# Side-chain edits in a minibinder against Ostreid herpesvirus 1 ORF87

The binder covered a broad surface of ORF87, a putative apoptosis inhibitor from Ostreid herpesvirus 1. The site took in an exposed strand edge, the loops beside it and several helices bearing both acidic and basic side chains. All structures and binding effects were computed with a model rather than measured.

Target sequence: MDIVPISPYERMRPLRESKELRIKSFDDHRWPHKNNPVMTKNMIENYFYYIGINDKIQCVHCGGVISGFLEEDTHRISYEHRRHFPKCPVGKYRHPGYHLDAERLKSFKNWRYENIVRKMDLVAAGLFYTGIEDRCACHQCGNELYEWEAGDNPKEEHKRLFPDCKLSSY

Starting binder sequence: RRIKAETWEEVWKELADEYAEKYGIDLSEKLEEADRAIREGDIELARELVEAYPELRSYYLGYLQ

The 65-residue binder paired a short N-terminal strand with the target backbone at Val65 and Ser67. Its helices and C-terminal loop lay against the region around target Arg11, Lys24 and Ile53. Each variant was built from the best design so far and compared with it.

1. I3L changed a residue in the binder's N-terminal loop that touched target Phe69, Asp73 and Glu80. The variant probably ranked lower and was not kept. Leu3 retained those neighbors and also reached target Ile66 and Gly68, but binder Arg1 lost its salt bridge to target Asp73. That loss may have outweighed the added packing.

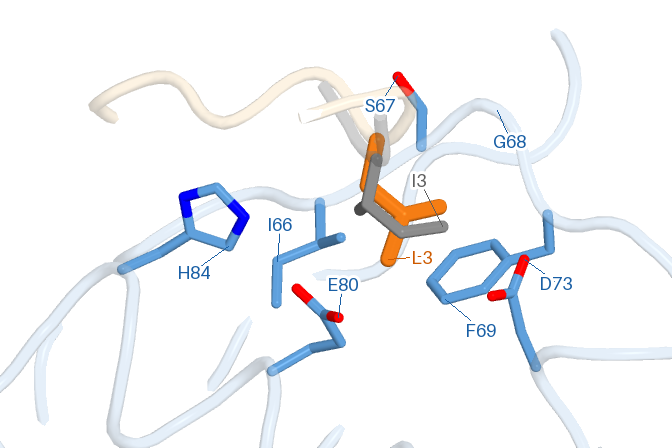
I3L near target Ile66, Gly68, Phe69, Asp73 and Glu80, with the old side chain in gray, the new one in orange and target residues in blue. Dashes in these pictures mark polar contacts in a single prediction; a bond that most other predictions lack is treated as absent in the text.

2. R1F+I3L combined the same leucine with replacement of binder Arg1, which lay against target Leu70 and paired with Asp73. Predicted binding was probably reduced, so the starting design remained in place. Phe1 moved to target Arg83 and His84, while Leu3 made the same contacts as in variant 1. The ring may not have made up for the missing salt bridge.

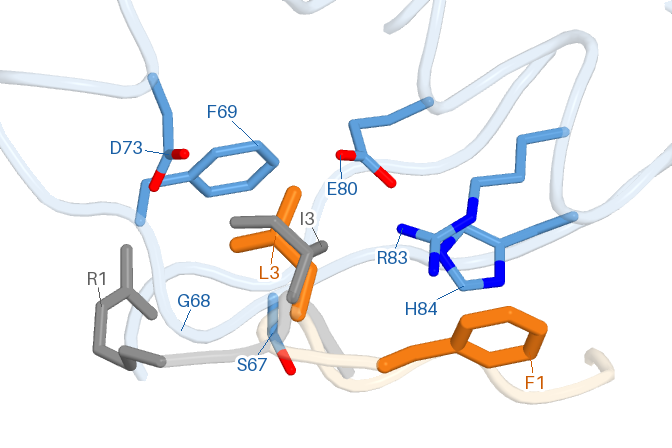
R1F+I3L with target Phe69, Asp73, Glu80, Arg83 and His84.

3. I3L+L56F paired the leucine with an edit in the binder's fourth helix, where Leu56 had no consistent contact with the target. The pair was predicted to improve binding, and both edits were carried forward. Leu3 again reached target Ile66 and Gly68, but Phe56 formed no lasting target contact either. Comparison with variant 1 pointed to L56F as the helpful edit, at least alongside Leu3. The larger ring may have improved packing within the binder.

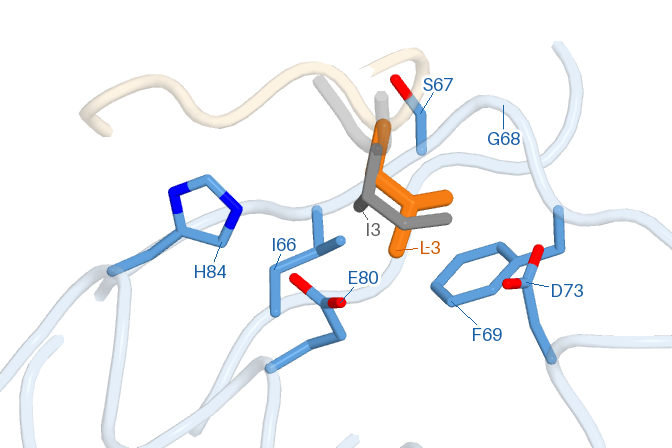
The I3L edit with target Ile66, Gly68, Phe69, Asp73 and Glu80.

4. R57Y replaced a fourth-helix arginine that formed a salt bridge with target Asp28 and a hydrogen bond to the backbone of Asp27. The calculation disfavored the edit, and it was dropped. Tyr57 only grazed target Lys24 and Asp28, and binder Pro54 lost its backbone hydrogen bond to target Arg30. This acidic loop likely suited a flexible, positive side chain better than a neutral ring.

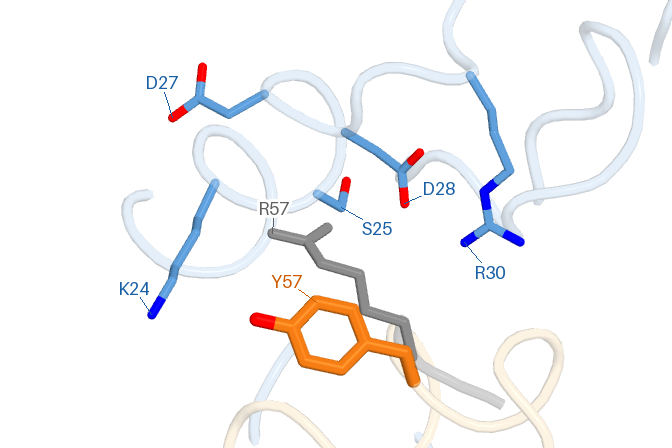
R57Y beside target Lys24, Asp27, Asp28 and Arg30.

5. Y60Q altered a tyrosine in the same helix that rested against target Arg11. It was predicted to impair binding severely and was discarded. The binder could not be placed reliably on the target, so no new contacts could be assigned. The ring may have supported both the arginine contact and the binder's own fold.

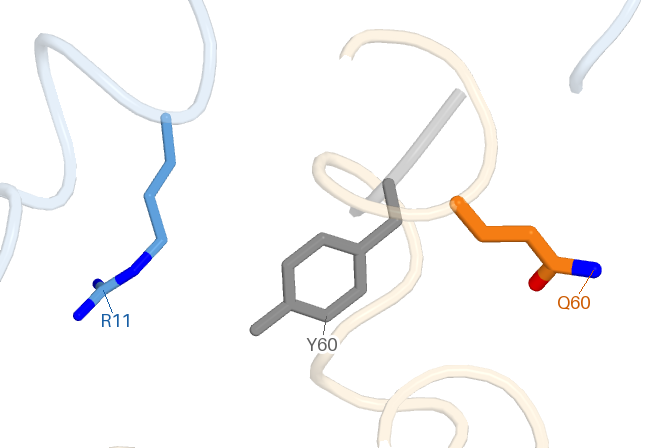
Y60Q next to target Arg11.

6. Y63F removed the hydroxyl from a tyrosine in the C-terminal loop that touched target Pro14 and hydrogen-bonded to the backbone of Arg11. The variant ranked lower, and Tyr63 was retained. Phe63 still lay against both target residues but lacked the hydrogen bond, which suggested that the hydroxyl helped anchor the loop.

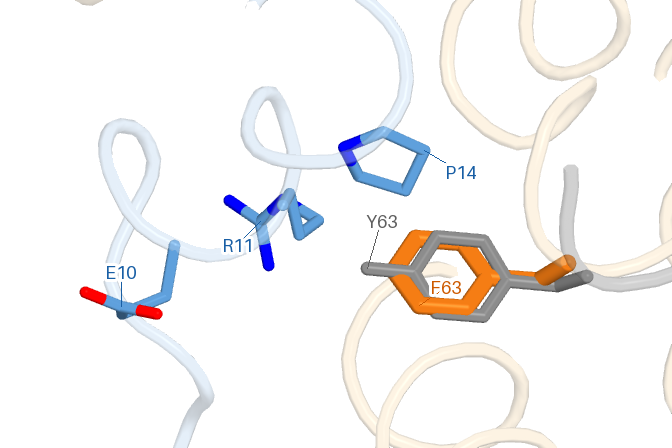
Y63F with target Glu10, Arg11 and Pro14.

7. R39E reversed the charge of a second-helix residue that brushed target Ile3, Val4 and Ile6. Predicted binding was essentially unchanged, and the edit was not adopted. Glu39 settled against target Ile6. Charge probably mattered little here because neither side chain had a salt-bridge partner on the target.

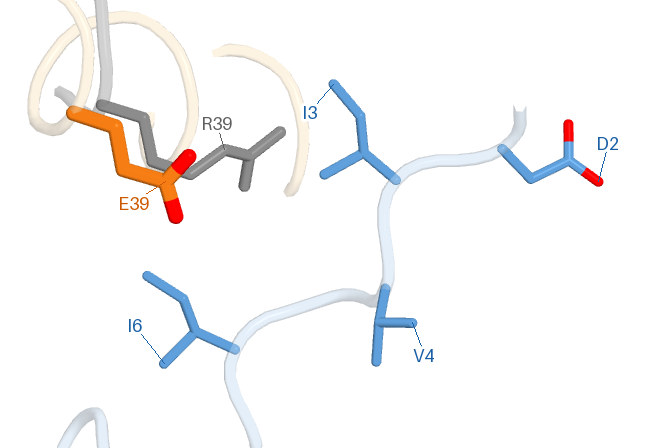
R39E near target Asp2, Ile3, Val4 and Ile6.

8. L3H+K4M changed two adjacent binder residues. Leu3 sat among target Ile66, Gly68, Phe69, Asp73 and Glu80, while Lys4 paired its backbone with target Ser67 and lay near the like-charged Lys56. The variant ranked about level with the best design so far and was not kept. His3 gave up target Ile66 and Gly68 but hydrogen-bonded to Asp73 and Glu80. Met4 preserved the backbone pairing without the positive charge. Gains and losses may have cancelled, although neither edit was tested alone.

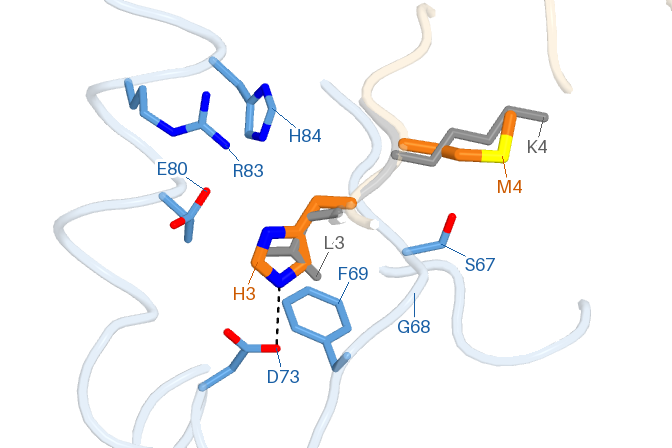
L3H+K4M with target Ser67, Phe69, Asp73 and Glu80.

9. E6F replaced a strand glutamate that formed a salt bridge with target Lys56 and a backbone hydrogen bond with Val65. The edit was expected neither to help nor to hurt appreciably, so Glu6 stayed. Phe6 kept the backbone bond and laid its ring against target Val65, which may have compensated for the lost charge pair.

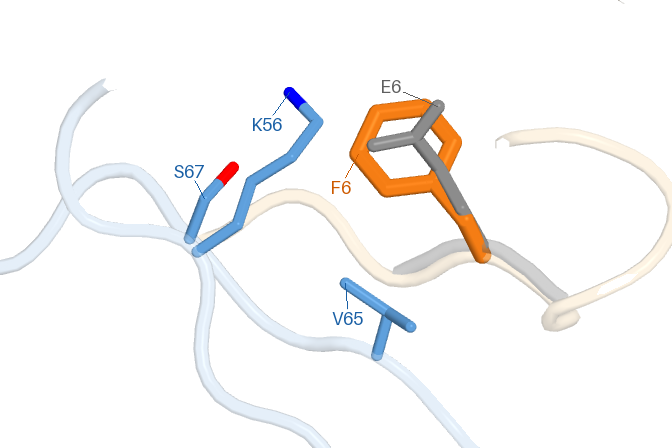
E6F beside target Lys56, Val65 and Ser67.

10. R1F was tested alone, in a design where binder Arg1 now lay close to the positive charges of target Arg76 and Arg83. Predicted binding improved, and the edit was carried forward. Phe1 contacted target Arg83 and His84, with no changes elsewhere. It probably exchanged repulsion for packing, whereas in variant 2 it had replaced an arginine engaged in a salt bridge.

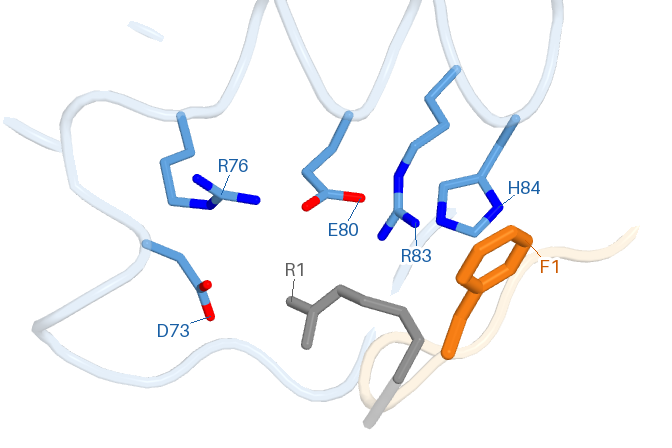
R1F with target Arg76, Arg83 and His84.

11. K4W+L31W placed tryptophans at binder Lys4, which was backbone-paired with target Ser67 near Lys56, and at second-helix Leu31, which lightly touched target Arg11. The calculation strongly disfavored the pair, and neither edit was kept. Trp4 retained the pairing and leaned on target Ser67, and Trp31 met Arg11. Elsewhere, hydrogen bonds from binder Pro54 to target Arg30 and from binder Arg57 to target Lys24 disappeared. The added bulk may have shifted the binder, but the effect could not be assigned to either edit.

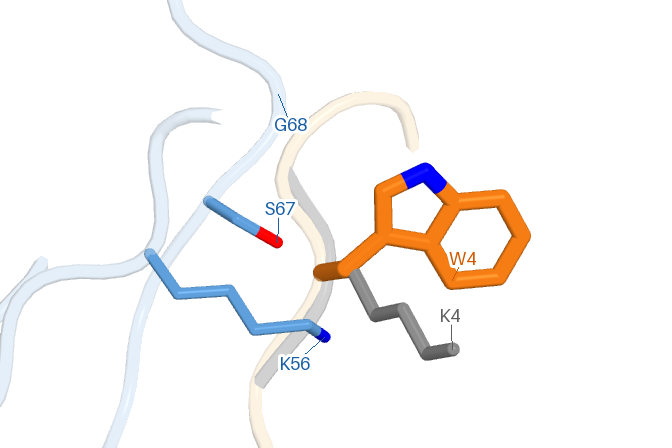
The K4W edit near target Lys56, Ser67 and Gly68.

12. Y59F removed the hydroxyl from a fourth-helix tyrosine that lay against target Arg11. This variant ranked higher and became the best design so far. Phe59 only skimmed target Arg11 and Ile51, so its own contacts did not explain the gain. However, binder Ser58 and Leu61 reached target Ile51 and Leu15, respectively, and binder Tyr63 added a hydrogen bond to the backbone of target Glu10. The less polar ring may have let this segment seat more closely.

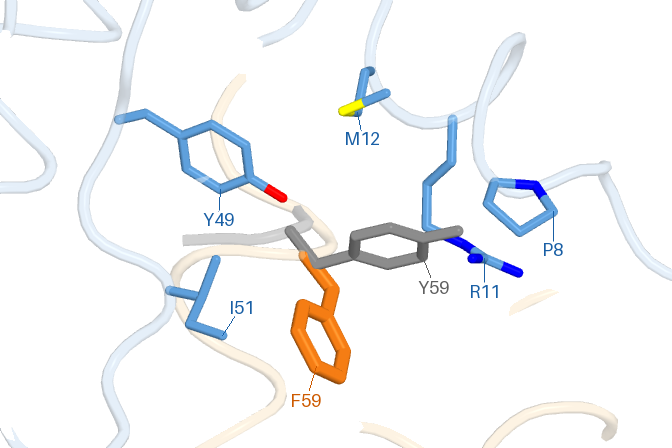
Y59F among target Pro8, Arg11, Met12, Tyr49 and Ile51.

13. Q65R changed the binder's C-terminal residue, which hydrogen-bonded to target Lys24. The edit was expected to hurt binding and was set aside. Arg65 found no stable partner on the target. Glutamine can accept a hydrogen bond from lysine, whereas arginine cannot and was probably repelled.

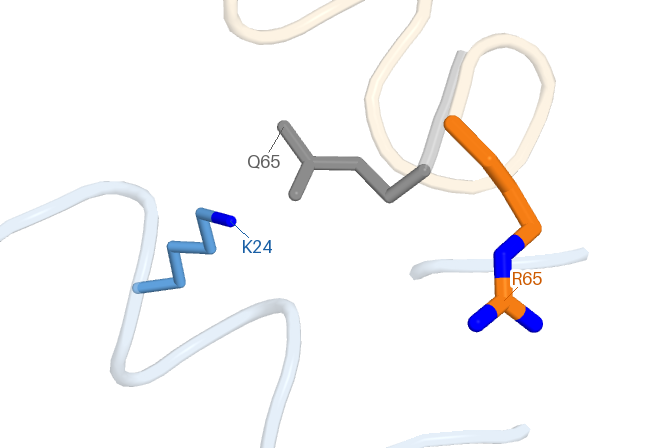
Q65R next to target Lys24.

14. R2N shortened an N-terminal loop residue that touched target Leu70 and formed salt bridges with Glu72 and Asp73. Predicted binding was slightly reduced, and Arg2 was retained. Asn2 made no persistent target contact, and binder Phe1 shifted from target Arg83 and His84 to Arg76. The small penalty suggested that these salt bridges contributed modestly, perhaps because they were exposed to solvent.

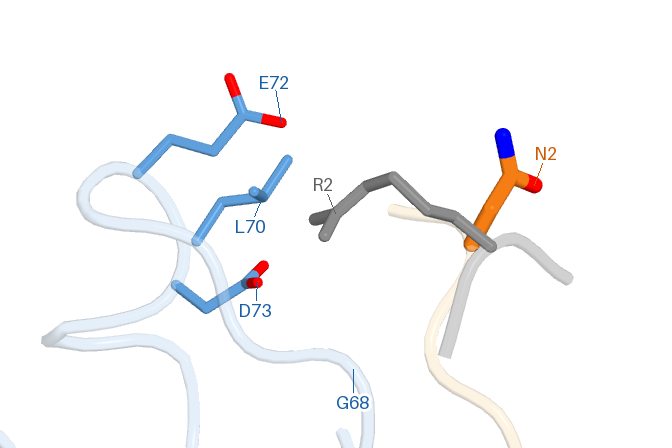
R2N with target Leu70, Glu72 and Asp73.

15. L3Y put an aromatic ring where binder Leu3 contacted target Ile66, Gly68, Phe69, Asp73 and Glu80. It was predicted to impair binding and was not adopted. Tyr3 hydrogen-bonded to target Asp73 and Arg76 but no longer reached Ile66 or Gly68. Binder Phe1 also lost target Arg83 and His84, so the larger side chain may have displaced the loop.

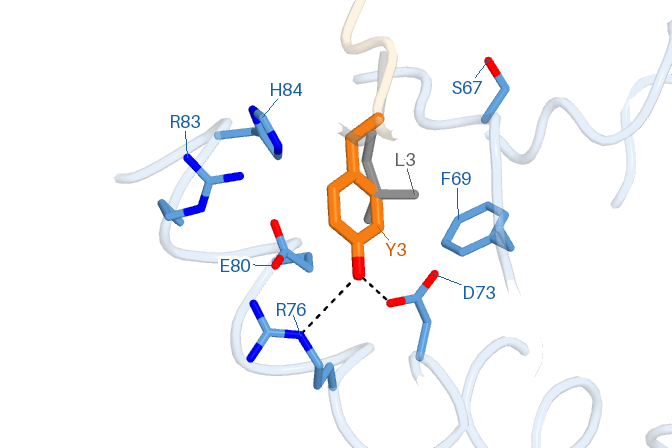
L3Y among target Phe69, Asp73, Arg76 and Glu80.

The best design overall was variant 12, which carried R1F+I3L+L56F+Y59F. Its predicted binding was greatly improved over the start, and its interface was modelled with moderate confidence.

Final binder sequence: FRLKAETWEEVWKELADEYAEKYGIDLSEKLEEADRAIREGDIELARELVEAYPEFRSFYLGYLQ

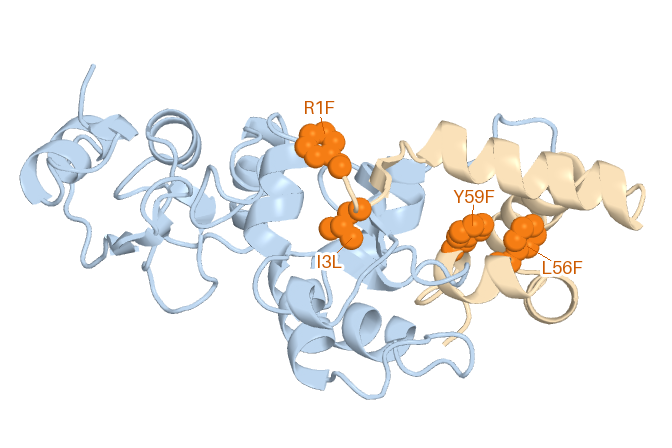
The final complex, with the target in pale blue, the binder in pale orange and the side chains changed by R1F+I3L+L56F+Y59F as orange spheres.

For this target, the predictions favored a binder strand paired with target Val65 and Ser67, with suitable side chains on either side. At the binder's N terminus, these were Phe1 against target Arg83 and His84 and, more weakly, Arg2 beside target Glu72 and Asp73. Leucine suited position 3 better than tyrosine, although it showed no benefit alone over isoleucine. Toward the binder's C terminus, the predictions favored phenylalanine at positions 56 and 59, positive Arg57 at target Asp28 and aromatic Tyr60 against target Arg11. They also favored the hydrogen-bonding side chains of binder Tyr63 and Gln65, at the target Arg11 backbone and Lys24, respectively. Binder positions 6 and 39 tolerated the edits tried. The predictions weighed against arginine at either terminus when it faced basic target residues, against removing the polar anchors at positions 57, 63 and 65, and most strongly against glutamine at position 60 or tryptophans at positions 4 and 31 together.